# Swaps in a minibinder against a peptidase A2 domain-containing protein

The target was the peptidase A2 domain-containing protein of Ancylostoma duodenale.

Target sequence, possibly a single domain: MYVEAKVNQRPVSFLLDTGSDMTLLNENVWRSMGAPKLEKTNVVVKNASGSSVKIHGKLWCEFEIKGSRSEGYAYVTPHNSLLGLEWIQKNKNMSYYMRMMVAEVKADQNGNVAIEEVVP

Starting binder: MKVLFPIPEKVDDFELVKSLLEQNLKRVGLKVKSIEKLEKGGRVYFEVELESLEPEKDLKSEKFIDKDGNLHYKLFADENNPFNQIHFIIRR

All structures and binding effects described here were predicted by computation, and none was measured.

## Design 1: p.Leu59Val

The swap p.Leu59Val, in a binder loop, ranked about the same as the starting binder, which remained the current lead. Neither leucine nor the shorter valine kept a contact with the target, so there was probably little to gain or lose.

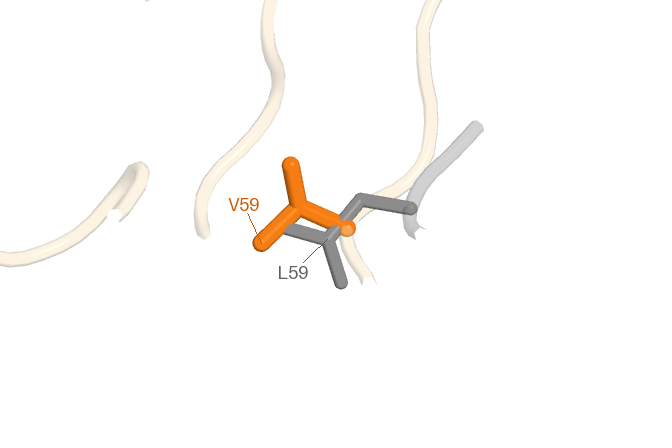
The p.Leu59Val swap, old side chain gray and new orange; target residues, blue in the close-ups, are too distant to appear here. Dashes in these pictures mark polar contacts in a single prediction; the text goes by what most predictions agree on, which may be fewer bonds.

## Design 2: p.Arg27Tyr

In the binder's first helix, p.Arg27Tyr was favored by the calculation and entered the current lead. Arginine had rested against target Gly19. Tyrosine kept that contact, lay against target Thr18 and hydrogen-bonded to target Asp17. Its flat ring and hydroxyl plausibly suited this loop by combining surface coverage with a polar bond. Elsewhere, binder Leu16 gained contact with target Lys66.

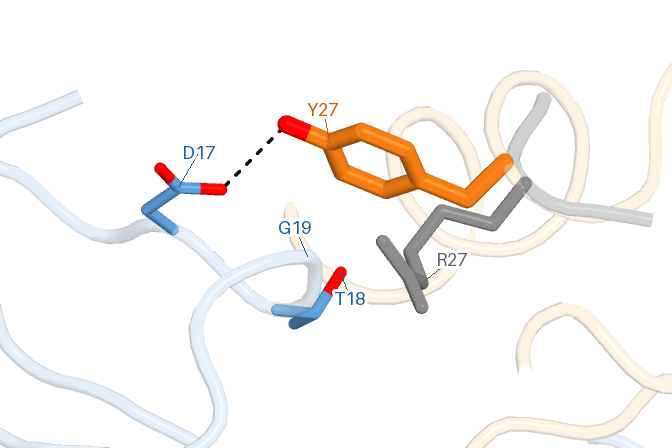
The p.Arg27Tyr swap beside target Asp17, Thr18 and Gly19.

## Design 3: p.Arg92Asn

At the binder's C-terminus, p.Arg92Asn ranked worse and was dropped. Arginine had made no lasting contact with the target, and the asparagine variant could not be placed reliably, so the contacts left the result unexplained.

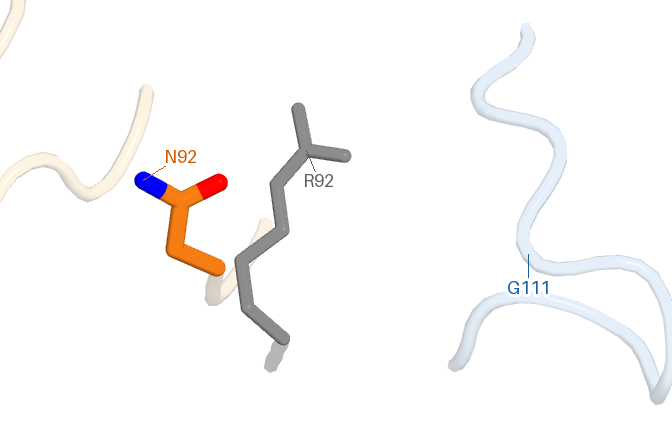
The p.Arg92Asn swap with target Gly111.

## Design 4: p.Glu54Ala

The loop swap p.Glu54Ala was about level with the current lead by the score and was not kept. Glutamate had hydrogen-bonded to the backbone of target Glu116, whereas alanine only grazed target Glu117. Binder Leu53 and Tyr73 also came away from target Ile115. These contacts apparently contributed little in this setting.

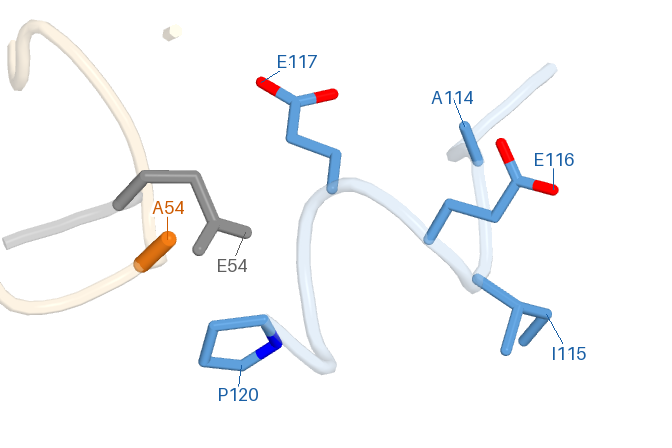
The p.Glu54Ala swap near target Ile115, Glu116 and Glu117.

## Design 5: p.Val17Ala

With p.Val17Ala in the first helix, the binder was more likely to bind, by the model, and became the current lead. Valine had touched target Tyr97, while the smaller alanine met both Tyr97 and Met100. Binder Pro8 gained contact with target Arg99, and binder Lys10 and Val11 with target Tyr96, although some contacts were lost, including that of binder Leu21 with target Met101.

Removing bulk may have let the helix and the preceding loop settle closer to the target. Alanine also generally suits a helix better than the beta-branched valine.

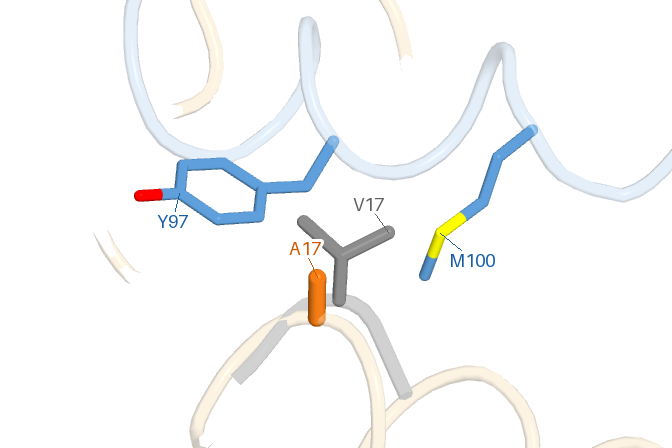
The p.Val17Ala swap against target Tyr97 and Met100.

## Design 6: p.Tyr45Phe

In the binder's third strand, p.Tyr45Phe left the ranking essentially unchanged, and the current lead stood. Tyrosine had only brushed target Val119 and Pro120, and phenylalanine held no persistent contact. The hydroxyl therefore seemed dispensable.

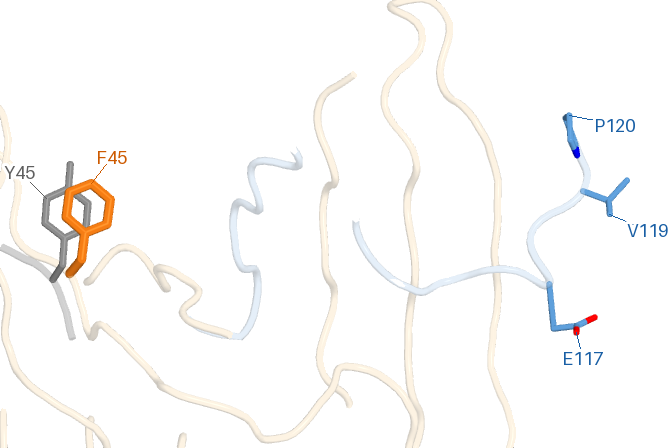
The p.Tyr45Phe swap with target Glu117, Val119 and Pro120.

## Design 7: p.Pro6Leu, p.Asp13Glu and p.Arg43Ile

Together, p.Pro6Leu, p.Asp13Glu and p.Arg43Ile were disfavored by the calculation and discarded. In the binder's first strand, Leu6 skimmed target Met100 and Val102 as proline had. In the following loop, Glu13 preserved aspartate's salt bridge to target Lys66 and its backbone hydrogen bond to target Tyr97. In the third strand, Ile43 lost arginine's faint contact with target Pro120.

So little changed at the interface that the contacts offered no clear cause, and no single swap could be blamed.

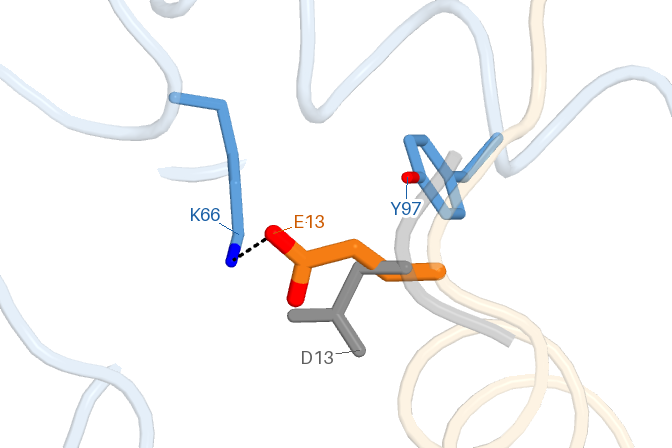
The p.Asp13Glu swap beside target Lys66 and Tyr97.

## Design 8: p.Lys40Glu

The charge reversal p.Lys40Glu, in the binder's second strand, was neither favored nor disfavored and was left behind. Neither side chain engaged the target steadily, which probably explained the tolerance. Contacts gained between binder Leu21 and target Met101, and between binder Phe88 and target Val105, brought no evident benefit.

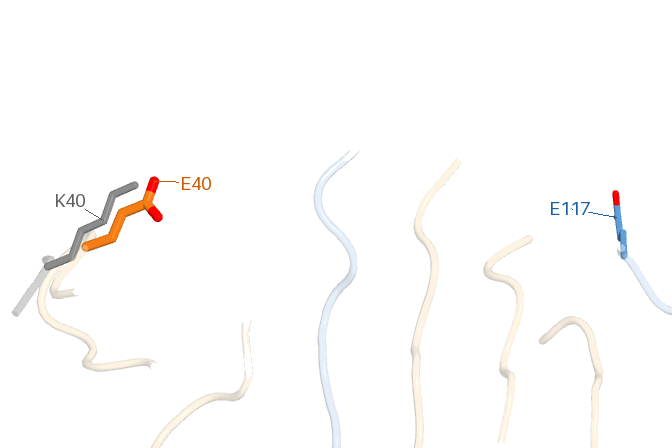
The p.Lys40Glu swap with target Glu117.

## Design 9: p.Asn84Ser

The loop swap p.Asn84Ser was superior by the score and joined the current lead. Asparagine had hydrogen-bonded to the backbone of target Thr18 and leaned on target Leu85. Serine gave up the bond and scarcely reached Leu85.

However, binder Asn81 now met target Leu85, binder Phe83 met target Ser95, and binder Lys63 met target Val118. The smaller residue may have helped its loop settle, outweighing the lost hydrogen bond.

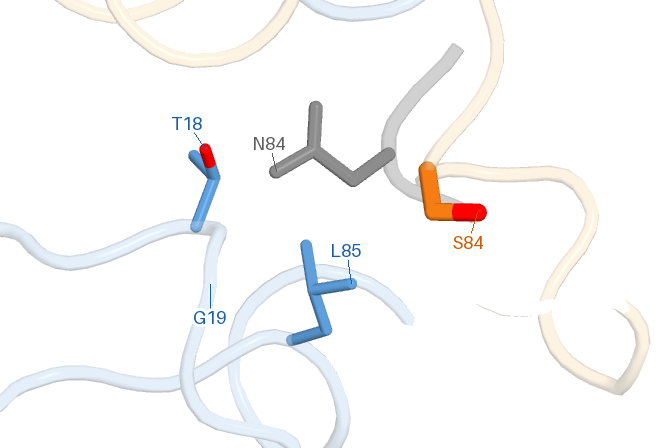
The p.Asn84Ser swap near target Thr18, Gly19 and Leu85.

## Design 10: p.Leu21Met

In the binder's first helix, p.Leu21Met was inferior by the score, so leucine stayed. Both side chains lay against target Met100 and Met101, and the contacts alone did not account for the difference. One possibility was that the more flexible methionine cost more to hold in place without reaching anything new.

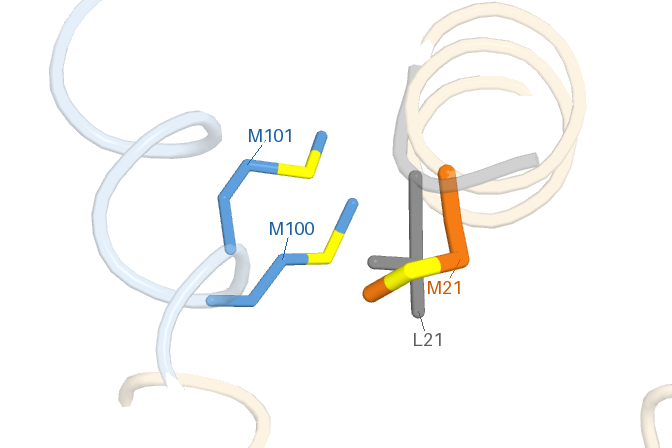
The p.Leu21Met swap against target Met100 and Met101.

## Design 11: p.Pro8Val

The swap p.Pro8Val, in the loop before the binder's first helix, ranked far worse and was rejected. Proline had nestled against target Tyr96, Arg99 and Met100, whereas valine retained only Arg99. The backbone hydrogen bond from binder Lys10 to target Tyr96 disappeared, and binder Leu20 and Leu21 parted from target Met98 and Met100, respectively.

Proline's ring restricts the backbone, so it probably both supplied a compact packing surface and held the neighboring residues in position.

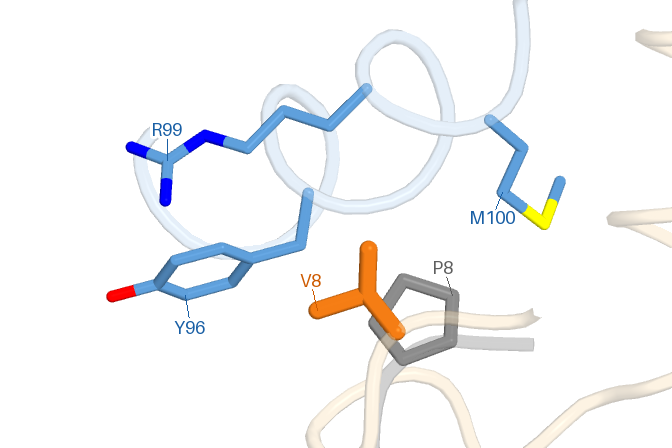
The p.Pro8Val swap with target Tyr96, Arg99 and Met100.

## Design 12: p.Asp13Asn, p.Leu16Met and p.Glu54His

The design combining p.Asp13Asn, p.Leu16Met and p.Glu54His was far less likely to bind, by the model, and the current lead held. In the binder loop, neutral Asn13 stayed on target Tyr97 but lost the salt bridge to target Lys66, which paired with binder Asp12 instead. In the helix, binder Met16 kept leucine's partners and added target Val3. At binder loop position 54, contact with target Ala114 gave way to a glancing one with Glu117.

Losing the original charge pair was a plausible cause, but the swaps were not separated, and packing elsewhere also thinned, including that of binder Gln23 against target Leu16.

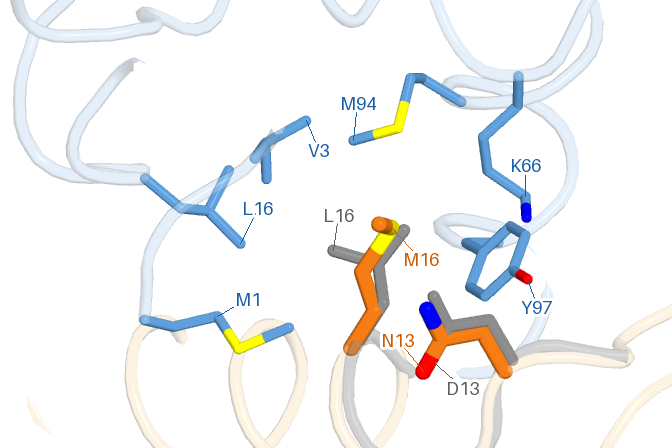
The p.Leu16Met and p.Asp13Asn swaps among target Met1, Val3, Leu16, Lys66, Met94 and Tyr97.

## Design 13: p.Tyr73Phe, p.Asp78Ser and p.Ile86Phe

The set p.Tyr73Phe, p.Asp78Ser and p.Ile86Phe was strongly disfavored by the calculation and was not carried forward. In the binder's fifth strand, Phe73 lost tyrosine's contact with target Ile115 and only brushed Val119. In the binder loop, Ser78 removed a negative charge near target Asp21, which would ordinarily be expected to help. In the sixth strand, Phe86 met target Met101 as isoleucine had.

Binder Pro8 and Leu53 also separated from target Arg99 and Ile115, respectively. Poorer coverage of Ile115 or an awkward fit of the new ring at binder position 86 might have contributed, but neither was isolated.

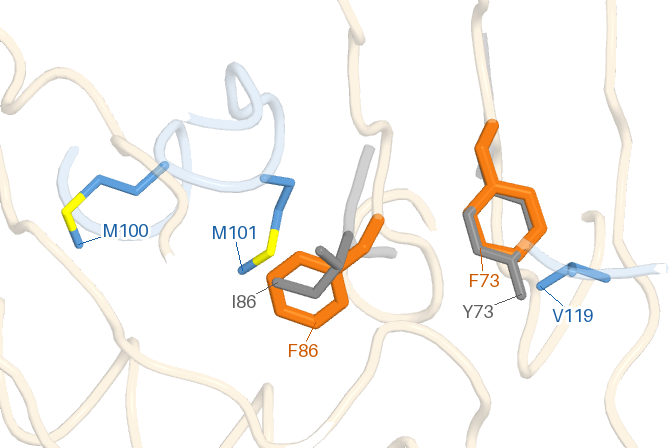
The p.Ile86Phe and p.Tyr73Phe swaps with target Met100, Met101 and Val119, the old binder overlaid on the new pose.

## Design 14: p.Pro6Glu, p.Leu53Phe and p.Leu75Ile

The combination of p.Pro6Glu, p.Leu53Phe and p.Leu75Ile ranked better, and all three passed into the current lead. In the binder's first strand, Glu6 remained as marginal to target Met100 and Val102 as proline had been. Binder position 75, in the fifth strand, had no stable target contact before or after.

In the binder loop, Phe53 took over leucine's contact with target Ile115, while binder Phe88 gained that same partner and binder Tyr73 reached target Val119. Fuller aromatic packing around the target's C-terminal stretch may have helped, although the credit belonged to the set.

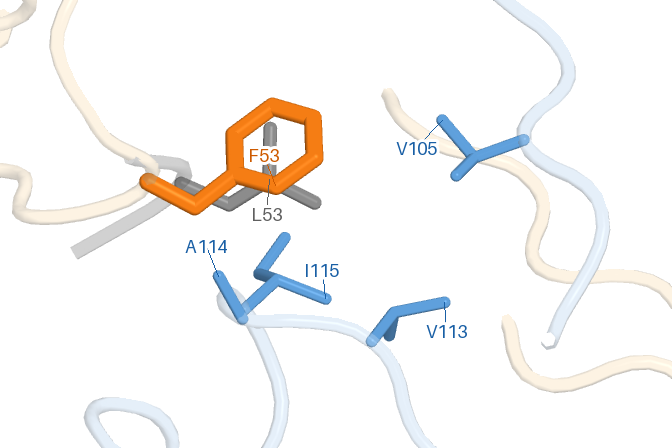
The p.Leu53Phe swap near target Val105, Val113, Ala114 and Ile115.

## Design 15: p.Gln23Met

In the binder's first helix, p.Gln23Met was far inferior by the score, and glutamine was retained. Its amide had hydrogen-bonded to the backbone of target Leu16 and Thr18. Methionine lay along target Leu16, Asp17 and Thr18 but made neither bond. Covering polar backbone groups without offering them a partner probably cost more than the packing returned. Binder Lys10 also lost its backbone hydrogen bond to target Tyr96.

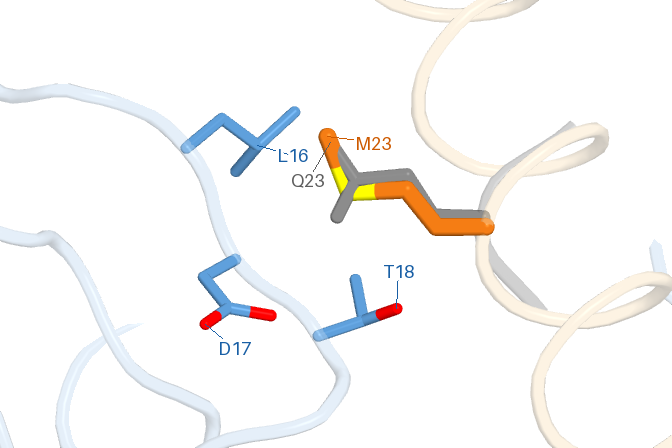
The p.Gln23Met swap beside target Leu16, Asp17 and Thr18.

## Design 16: p.Phe83Leu

The loop swap p.Phe83Leu ranked about even with the current lead and was not adopted. Phenylalanine had contacted target Gln89, Ser95 and Met98, and leucine exchanged Ser95 for Ile88 while keeping the others. This patch appeared to accept either hydrophobic side chain, with no special need for a ring.

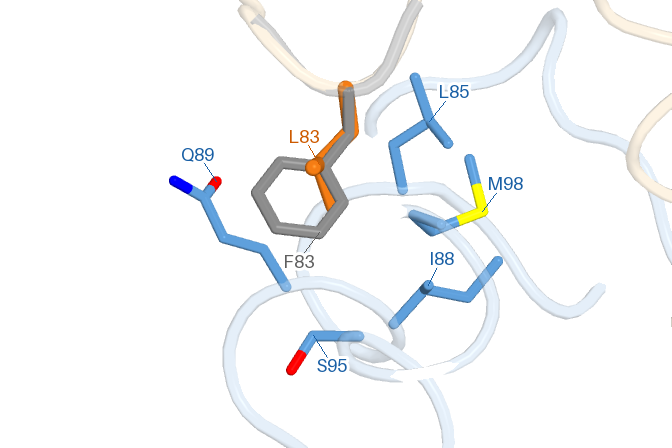
The p.Phe83Leu swap among target Leu85, Ile88, Gln89, Ser95 and Met98.

## Design 17: p.Leu20Trp

With p.Leu20Trp in the first helix, the binder was much less likely to bind, by the model, and the swap was dropped. Leucine had fitted against target Leu16, Tyr97 and Met98. Tryptophan additionally reached target Thr18, Ile88, Met100 and Met101.

Meanwhile, binder Pro8 came away from target Tyr96 and Arg99, and binder Lys10 lost its backbone hydrogen bond to Tyr96. The bulky indole may have acted as a wedge, gaining neighbors locally while lifting the nearby loop.

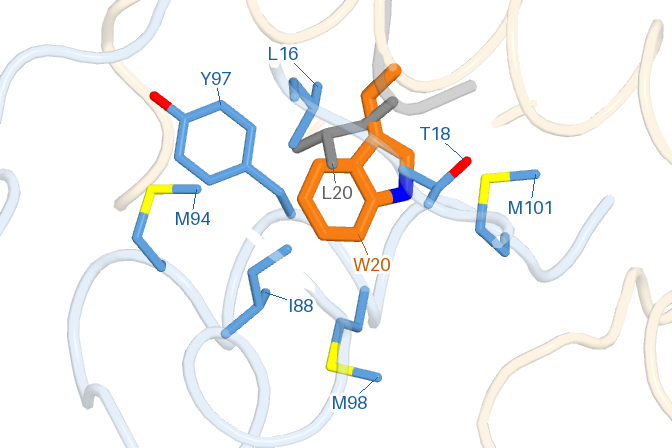
The p.Leu20Trp swap among target Leu16, Thr18, Ile88, Tyr97, Met98 and Met101.

## The resulting binder

Design 14 was the best overall and ranked far better than the start, with a confidently predicted interface. It carried p.Pro6Glu, p.Val17Ala, p.Arg27Tyr, p.Leu53Phe, p.Leu75Ile and p.Asn84Ser.

Final binder: MKVLFEIPEKVDDFELAKSLLEQNLKYVGLKVKSIEKLEKGGRVYFEVELESFEPEKDLKSEKFIDKDGNLHYKIFADENNPFSQIHFIIRR

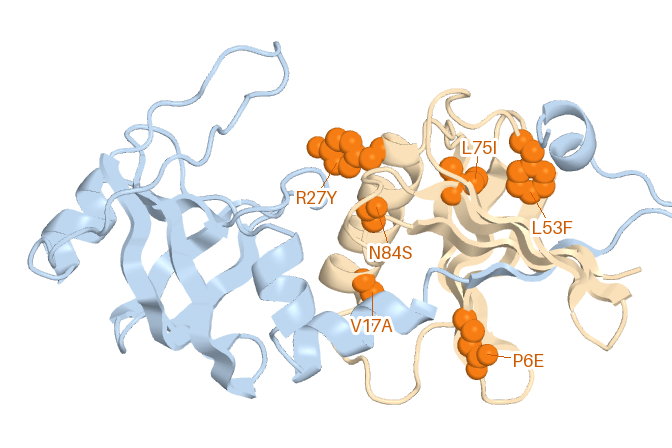
The whole final complex, target pale blue and binder pale orange, with side chains that differ from the start as orange spheres.

## What the predictions favored for this target

Against target residues 96 to 101, the predictions favored compact nonpolar side chains on the binder: a rigid Pro8, a small Ala17, and leucines at 20 and 21. At the target loop spanning Leu16 to Gly19, they favored hydrogen-bonding partners, namely the amide of binder Gln23 and the hydroxyl-bearing ring of Tyr27. Nearby, a small serine was preferred to asparagine at binder position 84, while position 83 accepted phenylalanine or leucine.

Binder Asp13 paired with target Lys66, and binder Phe53, Tyr73 and Phe88 gathered around target Ile115. This suggested an acid at the former site and hydrophobic rings at the latter, although positions 13, 53 and 73 changed only in combinations. Binder His87, Ile89 and Arg91 formed backbone hydrogen bonds along target residues 101 to 107, with Arg91 also bridging to target Glu104. That strand pairing was present in both the starting and final models, but these side chains were never varied.

The calculations argued against replacing binder Pro8 with valine, crowding position 20 with tryptophan, or placing methionine at 21 or 23. Close fit and satisfied polar groups appeared to matter more than simply touching more of the target.